The target was the UV DNA damage repair endonuclease from Sphingomonadales.

Target sequence: MNTTIRAEAADAASFWNDHAVVLRREAADGVFHGFDSLHAGTFADMVRMVARMPEDERATLVIEKSGDRQYSPAEILSLARRIDFPA

Starting nanobody, numbered sequentially along its chain: EVQLVESGGGLVQPGGSLRLSCAASGFTIDKFDIIHWVRRAPGKGEELVARLILYTDSTYYADSVKGRFTISADISKNTAYLQMNSLRVEDTAVYYCARQRLSPSPQPMGRSPKHWGQGTLVTVSS

Predicted structure:
């Protein structure tokens, strides 16, 4: 019982505090585009940053969370609206 | 002065192997660096071959090289590498390493300056 509660708290803290980077989406045409607007920090900070951007800027980005996956602009907006999102 | 110097290119037969090195000076490679290997074949534009994001420990490879090429870095030697196996004639190009710095702040940042090496020629021919 205590292990489950601690694991959930650790999972929540880990989830938002994991290392993450903001990346420009790669183009499919083989032309290198990957240098603009690259940031690193906690996943929460990256979500906050991208969610505050204008739609046209956000649409070109993903957030890559360490040990997990890349998150699309739509997913990022949803994450920013979660009850557990650190303000 | 930030410098990247590529080495390890040369003439090799199809099916052969080469290891390219990218020696950094003027800075120490750390977790906020992204290292790229980019190639330019005659008459073609730049192609991203491989990318290493140290902050998340993730790699990217172009479909044309996946399974044959491996990017890595040795922080103690301040050097990044591209191991190229099962080389094909199509891999003939000048190979460049490039460095991009991640911002460790949520503060917005414009285009980050790229630092490029001068390139090393790889020729794959019978």
């Amino acid at each position: 019982m205590n292990t489950t509660i601690r694991a959930e708290a650790a999972d929540a803290a880990s989830f938002w505090n994991d290392h993450a980077v903001v990346l420009r989406r790669e183009a499919a045409d083989g032309v290198f585009h990957g240098f603009d607007s690259l940031h690193a920090g906690t996943f929460a900070d990256m979500v906050r940053m991208v969610a505050r951007m204008p739609e046209d800027e956000r649409a070109t980005l993903v957030i890559e969370k360490s040990g997990d996956r890349q998150y699309s602009p739509a997913e990022i907006l949803s994450l920013a609206r979660r009850i557990d999102f650190p303000a | 002065e930030v410098q990247l110097v590529e080495s390890g290119g040369g003439l090799v037969q199809p099916g052969g192997s080469l290891r390219l090195s990218c020696a950094a000076s003027g800075f120490t490679i750390d977790k906020f660096d992204i290292i790229h290997w980019v190639r330019r074949a005659p008459g073609k534009g730049e192609e991203l071959v491989a990318r290493l994001i140290l902050y998340t420990d993730s790699t990217y490879y172009a479909d044309s090289v996946k399974g044959r090429f491996t990017i890595s870095a040795d922080i103690s030697k301040n050097t990044a590498y591209l191991q190229m196996n099962s080389l094909r004639v199509e891999d003939t190009a000048v190979y460049y390493c490039a460095r991009q710095r991640l911002s460790p702040s949520p503060q917005p940042m414009g285009r980050s300056p790229k630092h490029w090496g001068q390139g090393t020629l790889v020729t794959v021919s019978s």

Every structure described here, and every gain, loss or lack of effect, was computed rather than measured.

## Design 1

The swaps R111P and S112T, in the binder's CDR3, left the modelled interface about level with the starting nanobody, which remained the reference. R111 had only brushed target D36, and S112 target F35. Neither replacement held a lasting contact, although binder M109 settled against target H39. There was apparently little to lose at these positions.

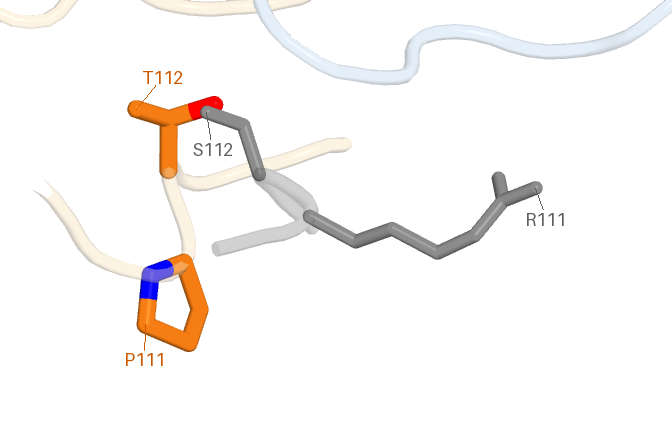
R111P and S112T, with the old binder laid onto the new pose, old side chains gray and new ones orange; target residues, blue in other close-ups, are too distant to appear. The close-ups each come from a single predicted structure, whose polar contacts are dashed; the description keeps to bonds found in a majority of the models.

## Design 2

R111N alone was computed to be neutral. A glancing contact with target D36 gave way to an equally faint one with target S37, suggesting that the arginine's length and charge contributed little.

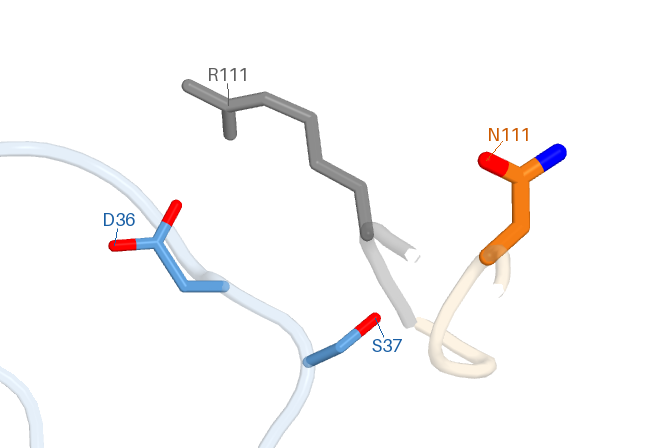
R111N beside target D36 and S37.

## Design 3

With Q100K and S103P in CDR3, the nanobody was predicted to bind worse. In the reference, Q100 lay against target F35 and L38, while S103 formed main-chain hydrogen bonds with the backbone of target L38 and A40. The variant could not be placed reliably, so its contacts were unknown. Proline lacks an amide hydrogen and may have disrupted the backbone pairing, but a lysine charge beside hydrophobic residues could also have been costly.

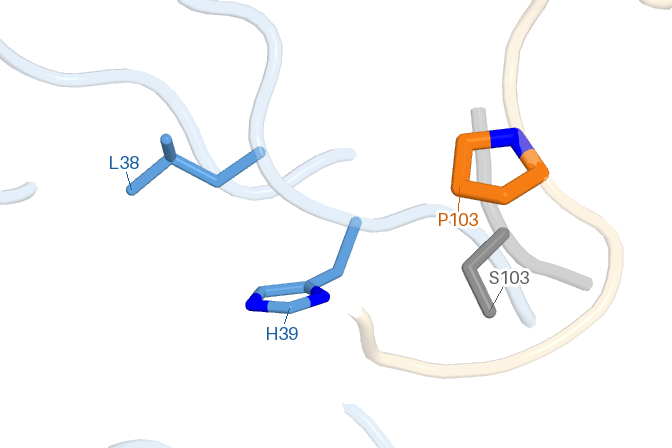
S103P with target L38 and H39.

## Design 4

The modelled interface improved with Q107G in CDR3, and this design became the reference. The glutamine had only grazed target H39, and the glycine made no persistent contact. Nearby, binder M109 gained packing against target S37 and H39, while binder H36 lost its contact with target F35. The benefit was probably indirect, with glycine's flexibility letting the loop settle differently.

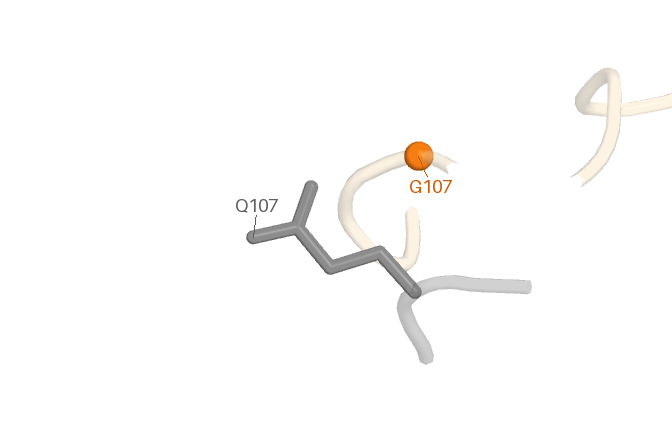
Q107G, with the old binder laid onto the new pose and no target residue near enough to draw.

## Design 5

Combining Y55N in CDR2 with S103T in CDR3 was computed to be strongly unfavorable. Y55 had covered target H19, A20, V21, A40 and G41, with a backbone hydrogen bond to H19, and S103 had paired with the target backbone. No trustworthy pose emerged for the variant. A small, polar asparagine was unlikely to replace the ring's broad packing, although the branched threonine may have shared the blame.

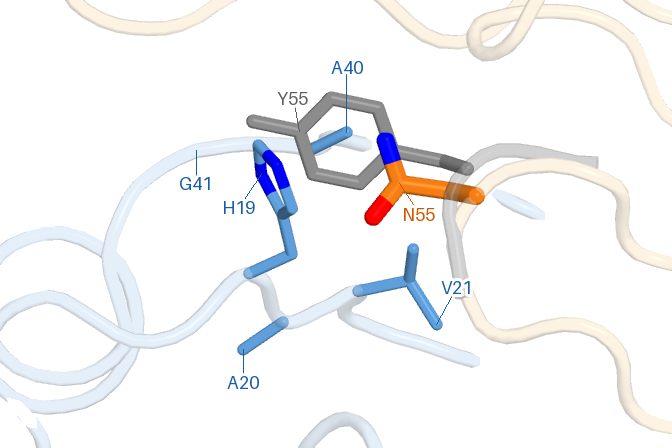
Y55N among target H19, A20, V21, A40 and G41.

## Design 6

The CDR3 swap Q100W made the modelled interface deteriorate. Glutamine had rested against target L38, whereas tryptophan lay against target F32, G34 and F35, and binder M109 lost touch with target S37. Aromatic neighbors generally suit tryptophan, but here the new packing evidently did not repay the contacts given up.

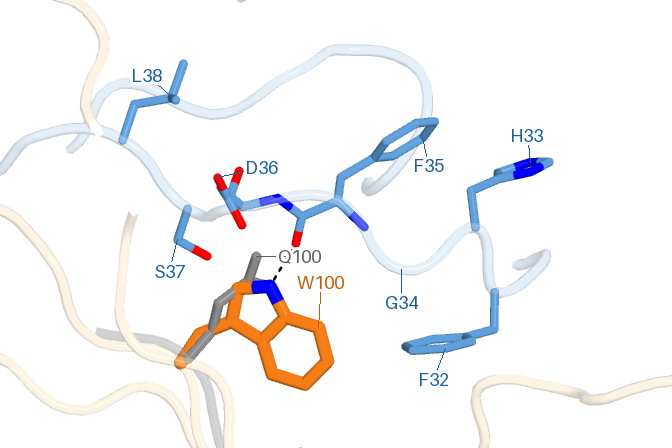
Q100W along the target stretch from F32 to L38.

## Design 7

A design carrying S103P and S105G in CDR3 was predicted to bind far worse. P103 lost the serine's hydrogen bonds to target L38, H39 and A40 and only skimmed the surface. G105 kept the backbone bond to target A40 and added one to H39, and binder H36 regained target F35. The contacts therefore implicated the proline, as design 3 had hinted, although neither design tested it alone.

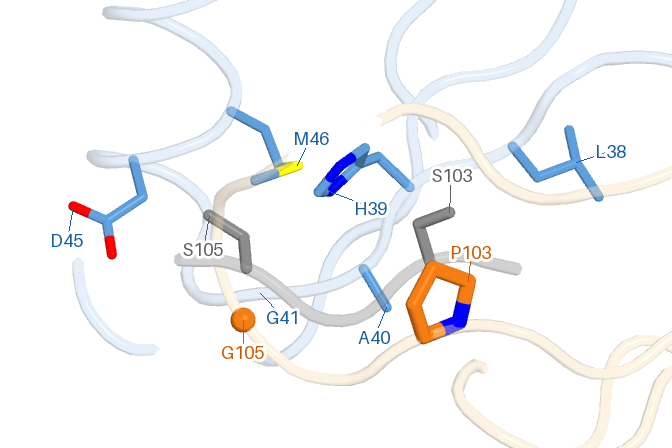
S103P and S105G with target L38 to G41, D45 and M46.

## Design 8

On its own, S103G was computed to be unfavorable. Glycine retained the main-chain bond to target A40 but lost the interactions with L38 and H39. Binder L102 also left target H39, and new packing of binder A98 and W116 against target F35 did not compensate. Glycine can form the same backbone bonds as serine, so the likely cause was a looser loop with no side chain to rest on target H39.

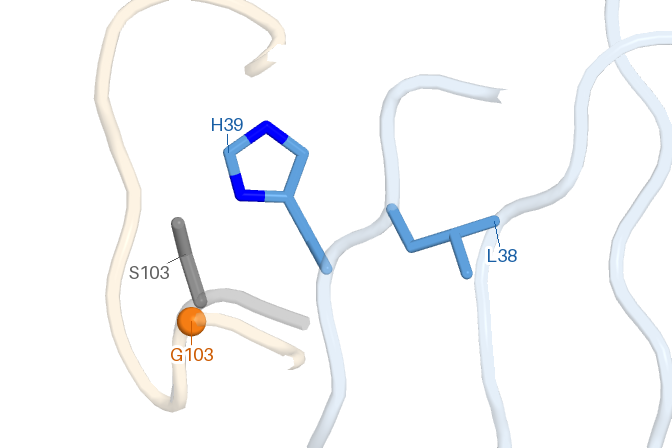
S103G next to target L38 and H39.

## Design 9

The modelled interface deteriorated when S58I in CDR2 was paired with R111K in CDR3. S58 had hydrogen-bonded to target E64, whereas isoleucine could only lean against it. Position 111 stayed marginal, shifting from target D36 to S37, and binder S112 gained a hydrogen bond to the backbone of target D36. Since earlier swaps at 111 had mattered little, depriving the carboxylate of its hydroxyl partner was the more plausible cause.

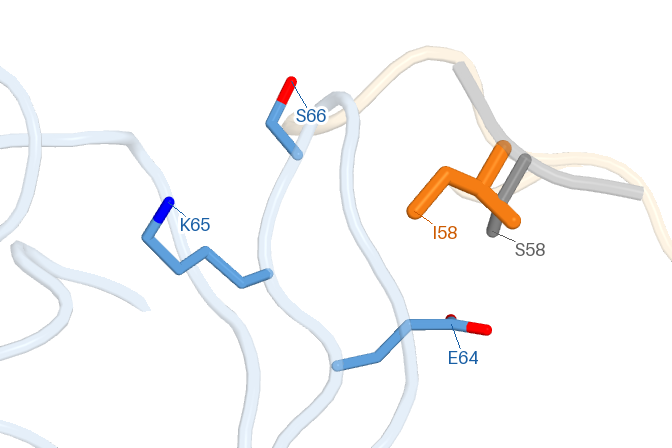
S58I facing target E64, K65 and S66.

## Design 10

With the adjacent CDR2 swaps Y55F and T56I, the nanobody was predicted to bind better, and both joined Q107G in the reference. F55 covered the same target patch as tyrosine, though without the backbone bond to H19. I56 gave up threonine's hydrogen bond to target E64, but kept its packing against A20, V21 and S66 and extended it to H19 and E64. Binder M109 lost its contact with target S37. Broader nonpolar coverage seemed to outweigh these losses, but the shares of the two swaps could not be separated.

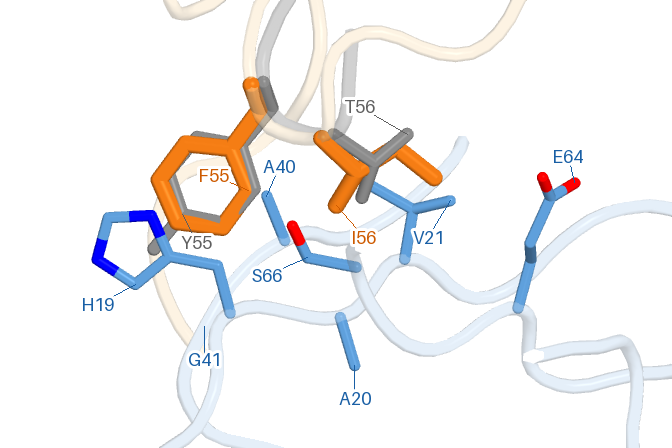
Y55F and T56I with target H19 to V21, A40, G41, E64 and S66.

## Design 11

F55S in CDR2 together with P113L in CDR3 caused the modelled interface to deteriorate sharply. F55 had spanned target H19 to V21, A40 and G41, while P113 had no stable partner on the target. The variant's placement was too uncertain to interpret. Loss of the ring was the simplest explanation, although removing a proline might also have reshaped CDR3.

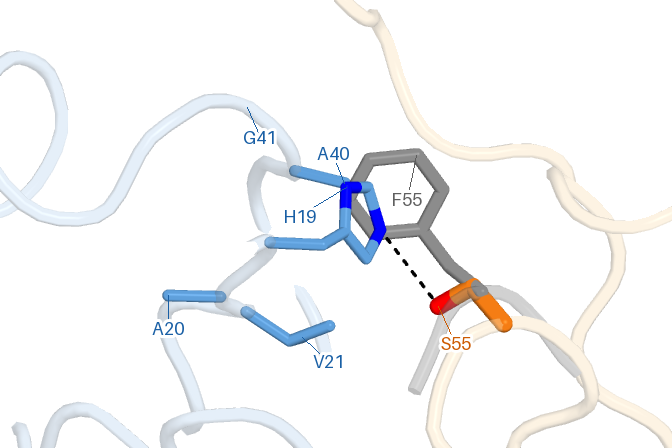
F55S with target H19, A20, V21, A40 and G41.

## Design 12

The pair F55Y and R111P made no appreciable difference to predicted binding, and the reference stood. Tyrosine lay on the same target residues as phenylalanine, and P111 only grazed target S37. The ring thus appeared to matter more than its hydroxyl, which suggested, without proving it, that T56I had supplied the gain in design 10.

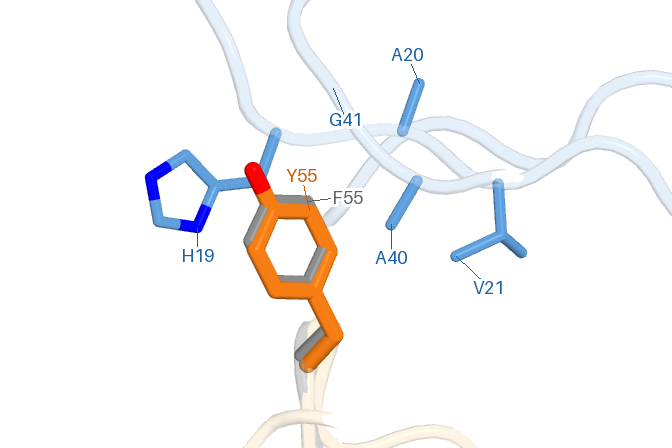
F55Y against target H19, A20, V21, A40 and G41.

## Design 13

S103K was computed to be neutral and was not carried forward. Like serine, lysine paired with the backbone of target L38 and A40 and rested against H39. Taken with the glycine and proline results, this implied that the position needed a suitable main-chain shape more than a particular side chain.

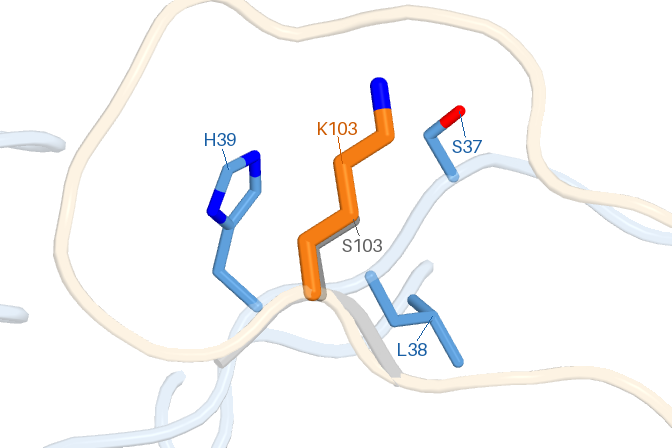
S103K alongside target S37, L38 and H39.

## Design 14

The design with F55T in CDR2 and M109L in CDR3 was predicted to bind much worse. Of the target patch covered by phenylalanine, threonine reached only V21. Leucine preserved methionine's contact with target M53 and added E57, and binder H36 picked up target F32. The lost packing was concentrated at position 55, making that swap the likelier cause.

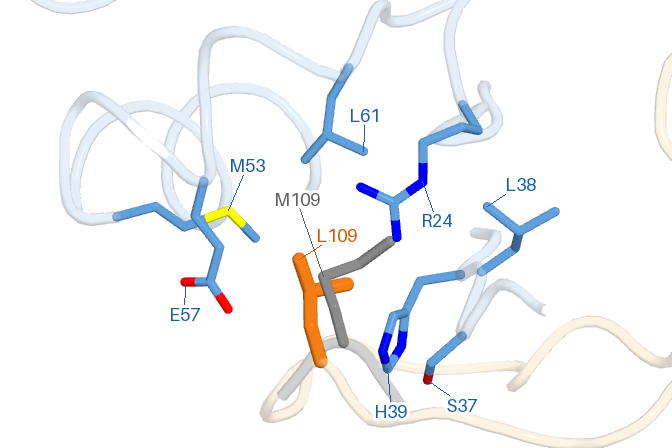
M109L amid target R24, S37 to H39, M53, E57 and L61.

## Design 15

Together, S105G and K114Y in CDR3 were computed to be favorable, and both entered the reference. G105 kept the backbone hydrogen bond to target H39 and added a main-chain bond with A40. Where lysine had touched target F35, Y114 lay against both F32 and F35. Binder Q100 lost a hydrogen bond to the backbone of target D36. Glycine may have eased the backbone pairing, and tyrosine offered a natural partner for the phenylalanines, but neither swap was tested alone.

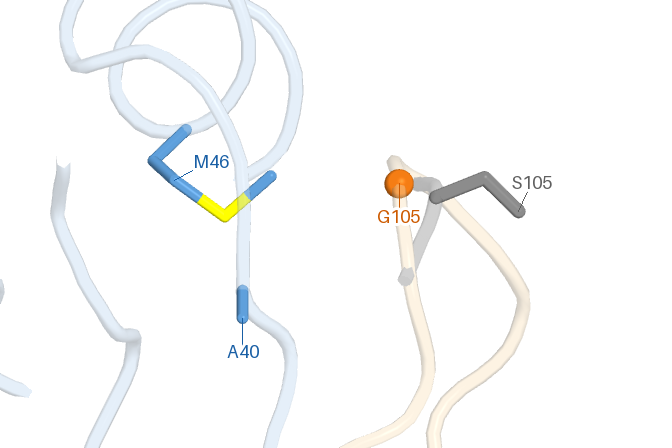
S105G near target A40 and M46.

## Design 16

The modelled interface deteriorated with the single CDR2 swap F55R. Arginine still lay against target H19, but the backbone bond to it was gone, as was the packing against A20, V21, A40 and G41. This design isolated position 55 and suggested that a long, charged side chain could not stand in for a flat ring on this largely nonpolar patch.

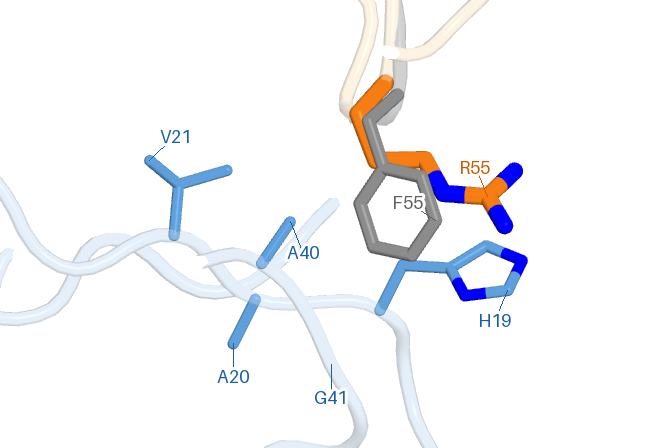
F55R with target H19, A20, V21, A40 and G41.

## Design 17

S112I in CDR3 left predicted binding essentially unchanged and was not retained. Serine had skimmed target D36 and S37, whereas isoleucine sat against S37. Binder Q100 also regained target L38 and its hydrogen bond to the backbone of target D36. The contacts did not explain why these additions brought no benefit.

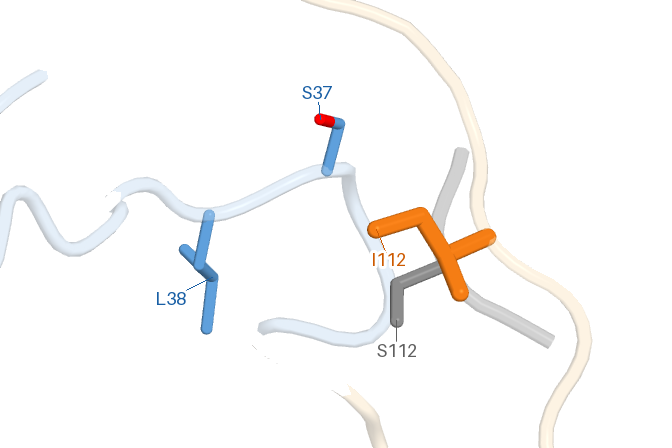
S112I beside target S37 and L38.

## The resulting nanobody

The best overall was design 15, which carried Y55F, T56I, S105G, Q107G and K114Y. It had a confidently modelled interface and was predicted to bind far better than the starting nanobody.

Final sequence: EVQLVESGGGLVQPGGSLRLSCAASGFTIDKFDIIHWVRRAPGKGEELVARLILFIDSTYYADSVKGRFTISADISKNTAYLQMNSLRVEDTAVYYCARQRLSPGPGPMGRSPYHWGQGTLVTVSS

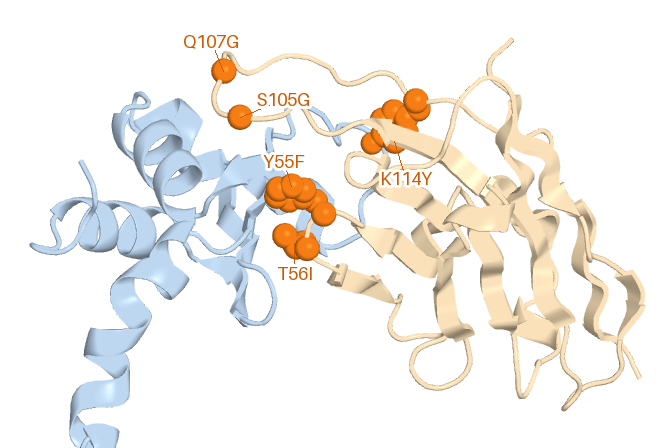
The whole final complex, with the target pale blue, the binder pale orange and the side chains that differ from the start as orange spheres.

## What the predictions favored

In CDR2, the predictions favored an aromatic ring, phenylalanine or tyrosine, at binder position 55, covering target H19 to V21, A40 and G41. Beside it, the best design had a hydrophobic I56 and a small hydrogen-bonding S58 facing target E64. Binder I53 and L102, which were never varied, added nonpolar packing around target V21.

In CDR3, recognition appeared to rest largely on backbone pairing with target L38 to A40. Serine or lysine served at binder position 103, and glycine was favored at 107. Glycine at 105 was favored in combination with an aromatic residue at 114, which met target F32 and F35. Binder P106 and M109 covered a methionine-rich surface that included target M46, M49 and M53. Positions 111 and 112 tolerated varied side chains, even though R111 formed a salt bridge with target D36 in the final model.

The predictions disfavored arginine at binder position 55, tryptophan at 100 and glycine at 103. On the less direct evidence of paired swaps, they also argued against small polar residues at 55, isoleucine at 58 and proline at 103.